# Designing a nanobody against the RanBD1 domain of Ran-binding protein 3

The surface to be covered lies on the RanBD1 domain of Ran-binding protein 3 from Pongo abelii. It consists of a long helix near the end of the domain, the tail that follows it, and parts of the neighboring strands, with a mix of charged, polar and hydrophobic side chains.

Target sequence: KATARKCLLEKVEVITGEEAESNVLQMQCKLFVFDKTSQSWVERGRGLLRLNDMASTDDGTLQSRLVMRTQGSLRLILNTKLWAQMQIDKASEKSIRITAMDTEDQVVKVFLISASSKDTGQLYAALHHRILALRSRVEQE

Starting nanobody (VHH, 120 residues): QVQLVESGGGMVQPGGSLRLSCAASGFTFSKYVMSWVRRAPGKGPEWVSSISRSGDITLYADSVKGRFTISRDNAKNTLYLQMNSLKPEDTALYYCAKLNIGDSGGKDDWGQGTQVTVSS

Structure prediction before any mutation:
């Protein structure tokens, strides 16, 4: 009975815009943005990063994005489509730098994603998977 | 239903060569980007190489560039990794990975890995 009540409460209809997307992975992480004025990393928040693929087309046409929301408040702090020329660098065993559009001002900036070494490695591999798929489509067109 | 079975690992001396294979079944192999990922003792997963659906575009991690060659045979549903000039740092469990293009189901598929040990 308690389990059933818990399940019913968890069926809240929350519209995030991700409902038609397929979640490839999700991971707890910290997000930092590089602030050129202070020449330092500024923490944007902590929470769940999701890598999502859009509904597929027939021949492997890929559309993917990284979405991150803060724990608790679910404020959107990262929302960037992957693109063929996206810069991705494994800054350490526990961190990845990426170029991405900043949700706060719609300008491309450098972000640092900090997580466990396991999650960082999995994300790094998944991103390269998708970058290759995107580069293949661009070069064959 | 998706199955990825790696083989060809083993023990080899530094400077030696190995060729890994990944037999794929349960999906249309030629429609998917494929990758090799390795995991060394005490380290997280490390991306090694990826290959496009047709095989015409390849990417390599800097640590293996010039020594490793990824290839595929779409007629045989097989992914390959030719490893030359092997170093002790290449010792790892090597996984074959299939990029899932997102509908339902979500996650990329991985094999169980084949062990490569480079030592004197």
């Amino acid at each position: 009975k308690a389990t059933a009540r818990k399940c019913l409460l968890e069926k809240v209809e929350v519209i995030t815009g991700e409902e038609a997307e397929s979640n490839v992975l999700q991971m707890q992480c910290k997000l930092f943005v590089f602030d050129k004025t202070s020449q330092s990393w500024v923490e944007r928040g902590r929470g769940l990063l999701r890598l999502n693929d859009m509904a597929s087309t027939d021949d492997g046409t890929l559309q993917s994005r990284l979405v991150m929301r803060t724990q608790g408040s679910l404020r959107l702090i990262l929302n960037t489509k992957l693109w063929a020329q996206m810069q991705i660098d494994k800054a350490s065993e526990k961190s990845i730098r990426i170029t991405a559009m900043d949700t706060e001002d719609q300008v491309v900036k450098v972000f640092l994603i900090s997580a466990s070494s396991k999650d960082t490695g999995q994300l790094y591999a998944a991103l390269h998977h998708r970058i290759l798929a995107l580069r293949s489509r661009v070069e064959q067109e | 239903q998706v199955q990825l079975v790696e083989s060809g690992g083993g023990m080899v001396q530094p400077g030696g060569s190995l060729r890994l294979s990944c037999a794929a079944s349960g999906f249309t192999f030629s429609k998917y980007v494929m990758s090799w990922v390795r995991r060394a003792p005490g380290k997280g997963p490390e991306w090694v190489s990826s290959i496009s659906r047709s095989g015409d575009i390849t990417l390599y991690a800097d640590s293996v560039k010039g020594r490793f060659t990824i290839s595929r045979d779409n007629a045989k549903n097989t992914l390959y990794l030719q490893m030359n000039s092997l170093k002790p740092e290449d010792t790892a469990l090597y996984y074959c990975a299939k990029l899932n293009i997102g509908d339902s189901g979500g996650k990329d598929d991985w094999g169980q890995g084949t062990q490569v040990t480079v030592s004197s």

Every structure and binding outcome here comes from prediction rather than experiment. Residues are numbered sequentially along each chain, without an antibody numbering scheme, and CDR1, CDR2 and CDR3 are the nanobody's variable loops. Each step makes its replacements in the best design so far. At first this is the starting nanobody, which cannot be placed on the target with confidence.

1. True or false: S54->Y in CDR2, together with K107->P in CDR3, strengthens predicted binding. False; it is essentially unchanged. The pair adds an aromatic ring to one loop and a backbone constraint to the other, but the nanobody has no reliable placement before or after, so there are no contacts to compare. The starting design stays.

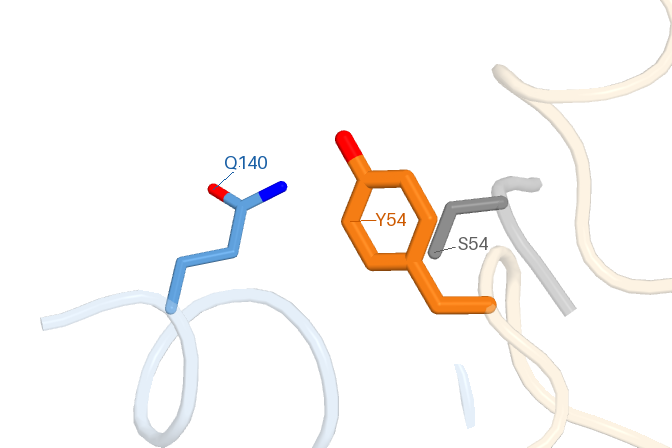
S54->Y near target Q140, with the old side chain in gray, the new one in orange and the target in blue. Throughout, dashed lines are the polar contacts of just the one model drawn; the description keeps to bonds found in a majority of the models.

2. How does K107->D change predicted binding to the target? It leaves binding as poor as it was. Reversing this CDR3 charge from positive to negative is not enough to give the nanobody a defined position on the target, and the replacement is dropped.

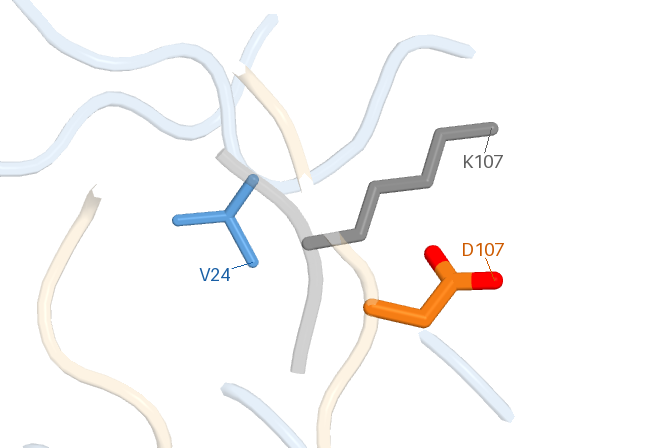
K107->D, shown with target V24.

3. If we make L99->S and I101->M in CDR3, do we lose affinity? No, predicted affinity rises sharply. A credible complex now appears, with binder S99 against H129 of the target helix and binder M101 resting on target L62, R130 and L134. The small serine may leave room for the histidine, while flexible methionine suits a patch formed by leucines and the hydrocarbon stem of an arginine. Since the replacements arrive together, neither can take sole credit. Both are carried forward.

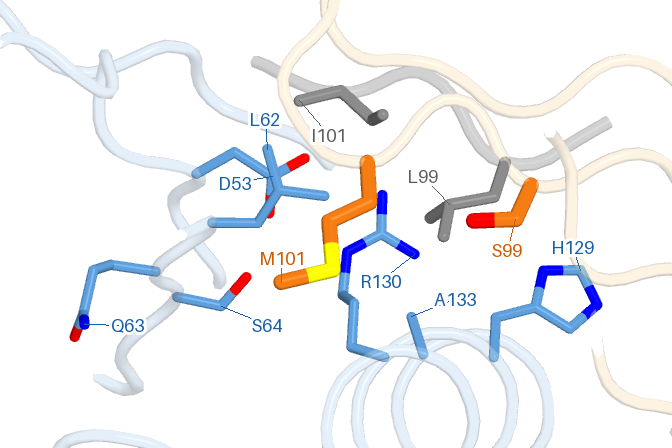
L99->S and I101->M among target D53, L62, Q63, S64, H129, R130 and A133.

4. Is the S35->E variant, altered in CDR1, an improvement over the best design so far? No, predicted binding is far worse. Binder S35 sits against target H129 and hydrogen-bonds to it, whereas the glutamate variant has no dependable placement. The longer, charged side chain probably cannot fit where serine's hydroxyl does. S35 stays.

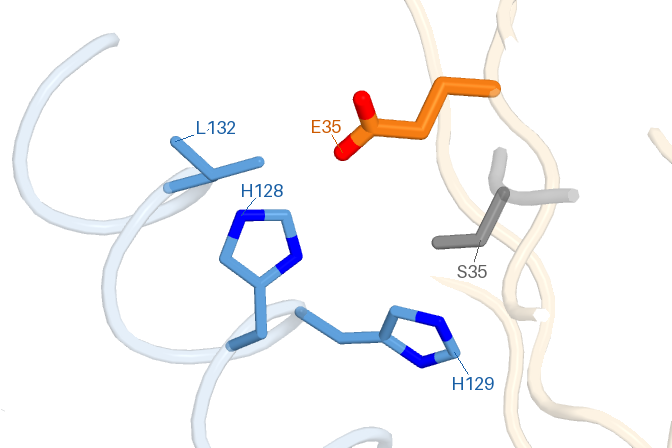
S35->E beside target H128, H129 and L132.

5. Following I57->N in CDR2 and M101->L in CDR3, how does the binder compare with the best design so far? It is predicted to bind much worse. Beforehand, I57 lies on target L132 and R135, and M101 on target L62, R130 and L134; afterward, the complex is uncertain. Asparagine puts a polar group at a hydrophobic contact, and leucine is shorter and more branched than methionine. Either could be responsible, and neither is kept.

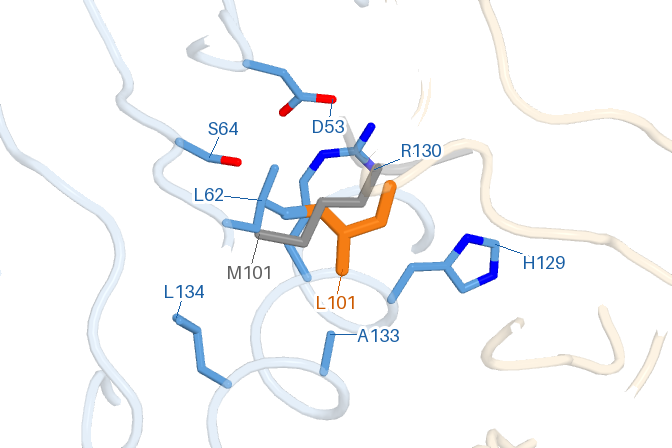
M101->L, with nearby target residues including L62, R130 and L134.

6. True or false: A97->L and G106->N, both in CDR3, strengthen predicted binding. False; it gets much weaker. Binder A97 only grazes target H129, and G106 only grazes target N23, V24 and R130, yet the variant loses its defined position. These small residues may matter for the space they leave, although this step cannot separate their effects. Both replacements are discarded.

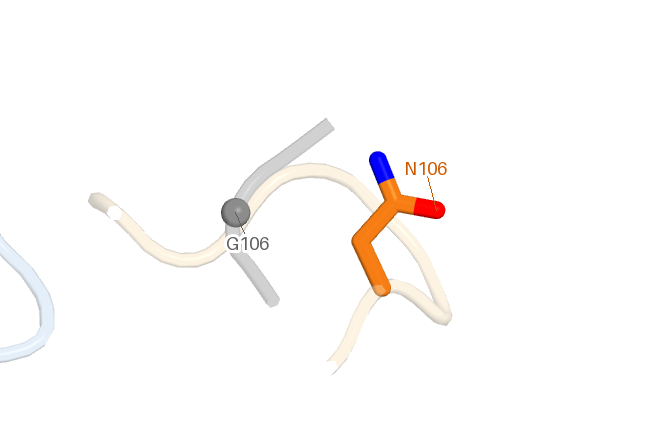
G106->N, with the old binder laid onto the new pose and no target residue near enough to draw.

7. How do I57->V in CDR2 and S99->L in CDR3 change binding? They erode it severely in the prediction. Valine trims a carbon from the side chain lying on target L132 and R135, and leucine restores the starting residue beside target H129. No trustworthy complex remains. Crowding of the histidine would fit the poor showing of every design with L99, but the valine may contribute too. I57 and S99 stay.

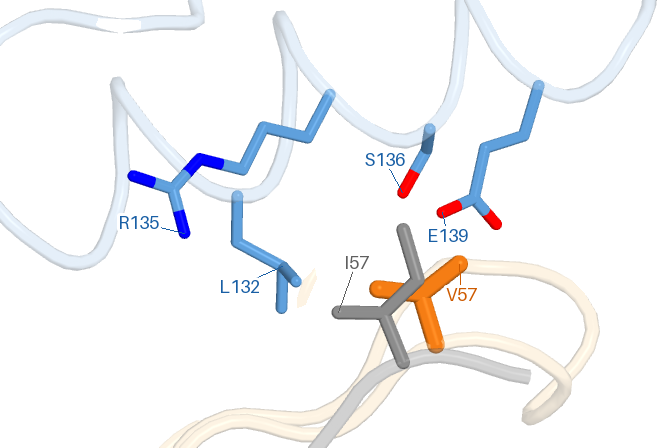
I57->V, shown with target L132, R135, S136 and E139.

8. If we make G106->Y alone, do we lose affinity? Yes, predicted affinity falls steeply. This CDR3 glycine has only light contact with target N23, V24 and R130, but with tyrosine the nanobody cannot be placed reliably. The loop may need glycine's unusual backbone freedom, or it may pass too close to the target to admit a ring. Glycine is retained.

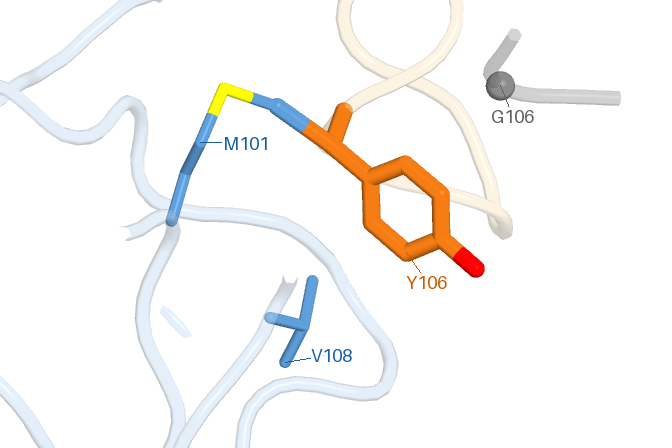
G106->Y, with the old binder laid onto the new pose and the target's own M101 and V108 drawn.

9. Is the I57->G variant an improvement over the best design so far? No, it is a large setback for predicted binding. Glycine removes the CDR2 side chain that rests on target L132 and R135, and the modelled complex becomes doubtful. Here position 57 is tested alone, and the result suggests that isoleucine's hydrophobic bulk, or the restraint it puts on the backbone, supports the interface. I57 is kept.

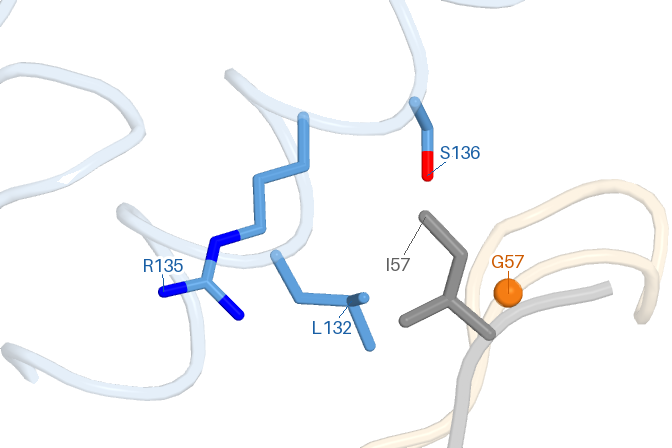
I57->G beside target L132, R135 and S136.

10. Following N100->Y in CDR3, how does the binder compare with the best design so far? Its computed binding is far worse. N100 merely brushes target D53 and R130, and the variant has no settled placement, so contacts alone do not explain the loss. One possibility is that a large ring disturbs the flanking binder residues, S99 and M101. The replacement is dropped.

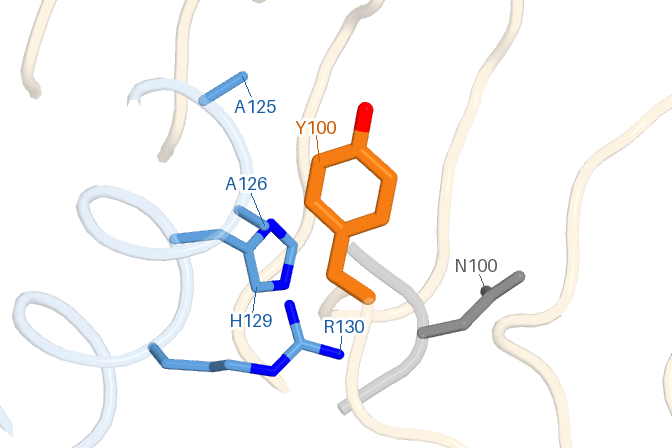
N100->Y, shown with target A125, A126, H129 and R130.

11. True or false: K107->P on its own strengthens predicted binding. True, binding improves. The residue itself does little at the interface: lysine skims target V24, and proline skims N23 and V24. The gains lie nearby in CDR3, where the backbone of S104 now hydrogen-bonds to target S22, and that of G106 to target D53 and R130. Proline plausibly holds the loop in a shape that presents these groups. It brings no gain as part of step 1, perhaps because that design has no established interface to refine. P107 is carried forward.

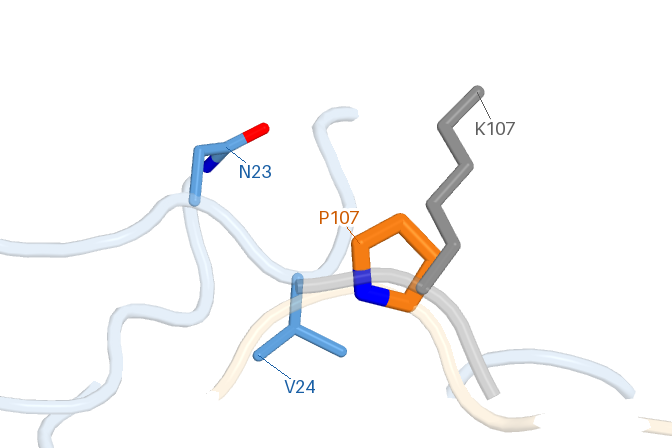
K107->P next to target N23 and V24.

12. How does S104->N in CDR3 change binding? It leaves predicted binding about as it is. The hydrogen bond to target S22 uses the binder's backbone, so asparagine can make it too. Elsewhere, binder R53 gains contact with target Q140 but loses its hydrogen bond to the backbone of target A133, and P107 settles against target V24. These shifts bring no clear net benefit, and S104 stays.

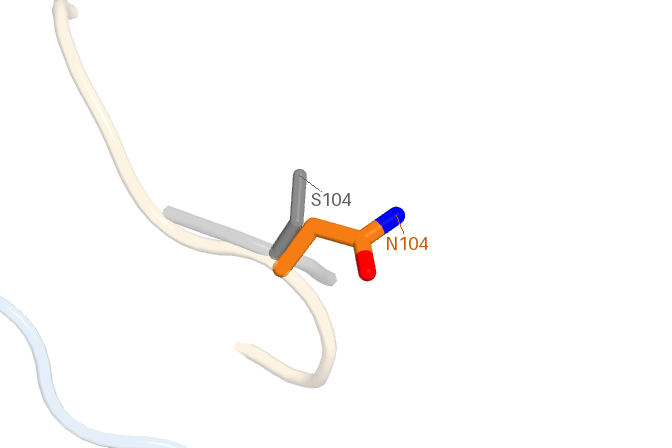
S104->N, with no target residue close enough to be shown.

13. If we make G106->F in CDR3, do we lose affinity? Yes, a large loss is predicted. The glycine backbone now hydrogen-bonds to target D53 and R130, and with phenylalanine no convincing complex forms. Together with tyrosine in step 8 and, less cleanly, asparagine in step 6, this suggests that the loop's close approach depends on having no side chain here. G106 remains.

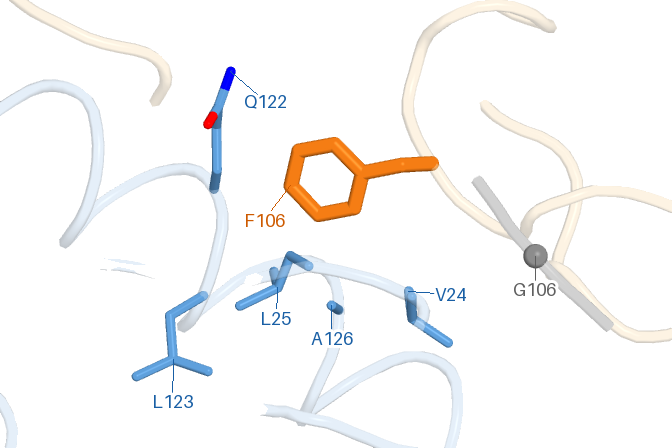
G106->F, with the old binder laid onto the new pose and target V24, L25, Q122, L123 and A126 drawn.

14. Is the D56->G variant, altered in CDR2, an improvement over the best design so far? Yes, it is predicted to bind better. Binder D56 puts a negative charge close to the negative E139 of the target, whereas glycine makes only glancing contact with target Q140. Relief of that repulsion is the likely reason, and the gain comes even though binder R53 loses its hydrogen bond to the backbone of target A133. G56 is carried forward.

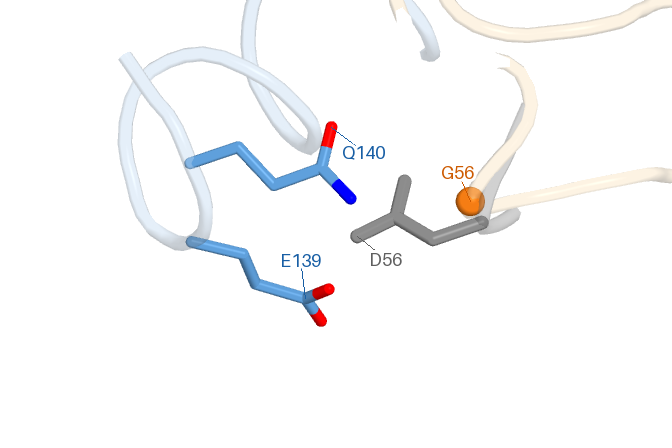
D56->G near target E139 and Q140.

15. Following S35->H in CDR1 and P107->M in CDR3, how does the binder compare with the best design so far? It is expected to bind far worse. The pair removes both the serine hydrogen-bonded to target H129 and the proline that by now rests on target V24, leaving the placement uncertain. Histidine may crowd position 35, as glutamate seems to, and methionine may loosen CDR3. Their shares of the loss are unknown, and neither is kept.

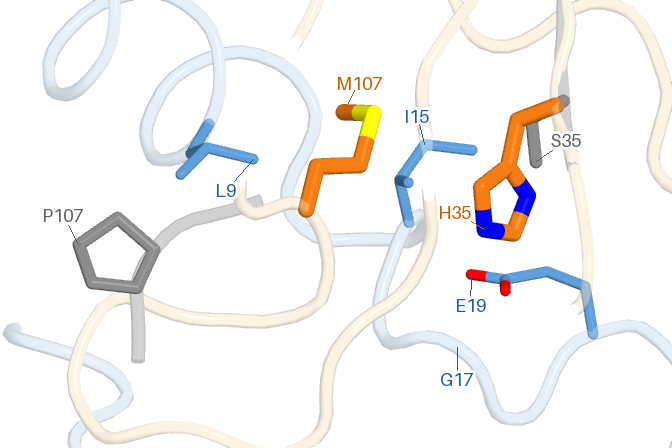
S35->H and P107->M, with the old binder laid onto the new pose and target L9, I15, G17 and E19 drawn.

16. True or false: S54->Y on its own strengthens predicted binding. True, it improves. Serine at this CDR2 position scarcely reaches target Q140, while tyrosine lies along target E139, Q140 and E141 and hydrogen-bonds to E139 through its own backbone. The backbones of binder R53 and G56 also gain hydrogen bonds to E139, and I57 shifts its contact from target E139 to S136. The broad ring appears to give the target's tail a surface to lie on. Its lack of benefit in step 1 suggests that it needs the rest of the interface in place. Y54 is kept.

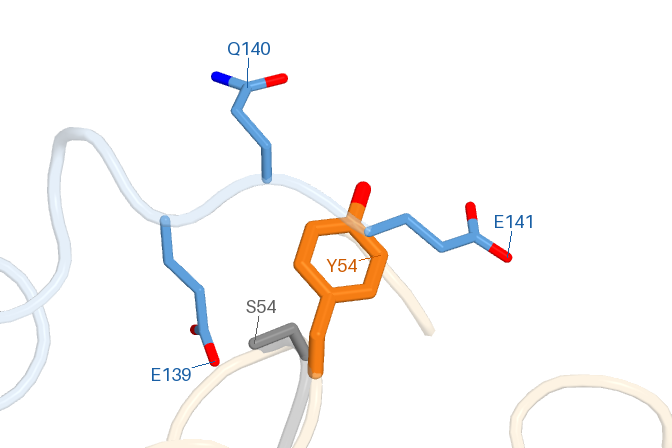
S54->Y alongside target E139, Q140 and E141.

The best design overall comes from step 16 and carries S54->Y, D56->G, L99->S, I101->M and K107->P. It is predicted to bind far better than the starting nanobody, and its interface is modelled with confidence.

Final sequence: QVQLVESGGGMVQPGGSLRLSCAASGFTFSKYVMSWVRRAPGKGPEWVSSISRYGGITLYADSVKGRFTISRDNAKNTLYLQMNSLKPEDTALYYCAKSNMGDSGGPDDWGQGTQVTVSS

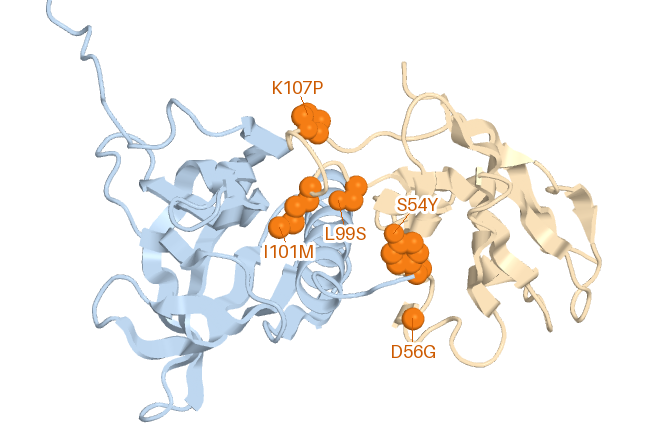
The whole final complex, with the target in pale blue, the binder in pale orange and the side chains that differ from the start as orange spheres.

What does this target want from a binder? The predictions favor a close fit around H129 on the target helix. Binder V33, S35, S99 and D108 surround it, with S35 and D108 supplying hydrogen bonds and D108 also forming a salt bridge to target R130. Small residues are favored at binder positions 35, 97 and 99, though only 35 is tested alone.

Along the helix, the predictions favor hydrophobic cover. Binder V33, I57 and L59 gather on target L132, while M101 reaches target L62, Q63, R130 and L134. In the framework, P45 meets target K118 and G121, and W47 meets target Y124, A125 and H128, although no step tests these contacts.

At the edges, backbone hydrogen bonds appear to count. CDR3 does best with glycine at 106 and proline at 107, bringing its backbone to target D53 and R130, while position 104 accepts serine or asparagine. CDR2 does best with tyrosine at 54 and uncharged glycine at 56, its backbone engaging target E139. The predictions argue against crowding target H129, putting aromatic rings at binder positions 100 or 106, stripping the side chain from 57, and placing a negative charge at 56 beside the target's acidic tail.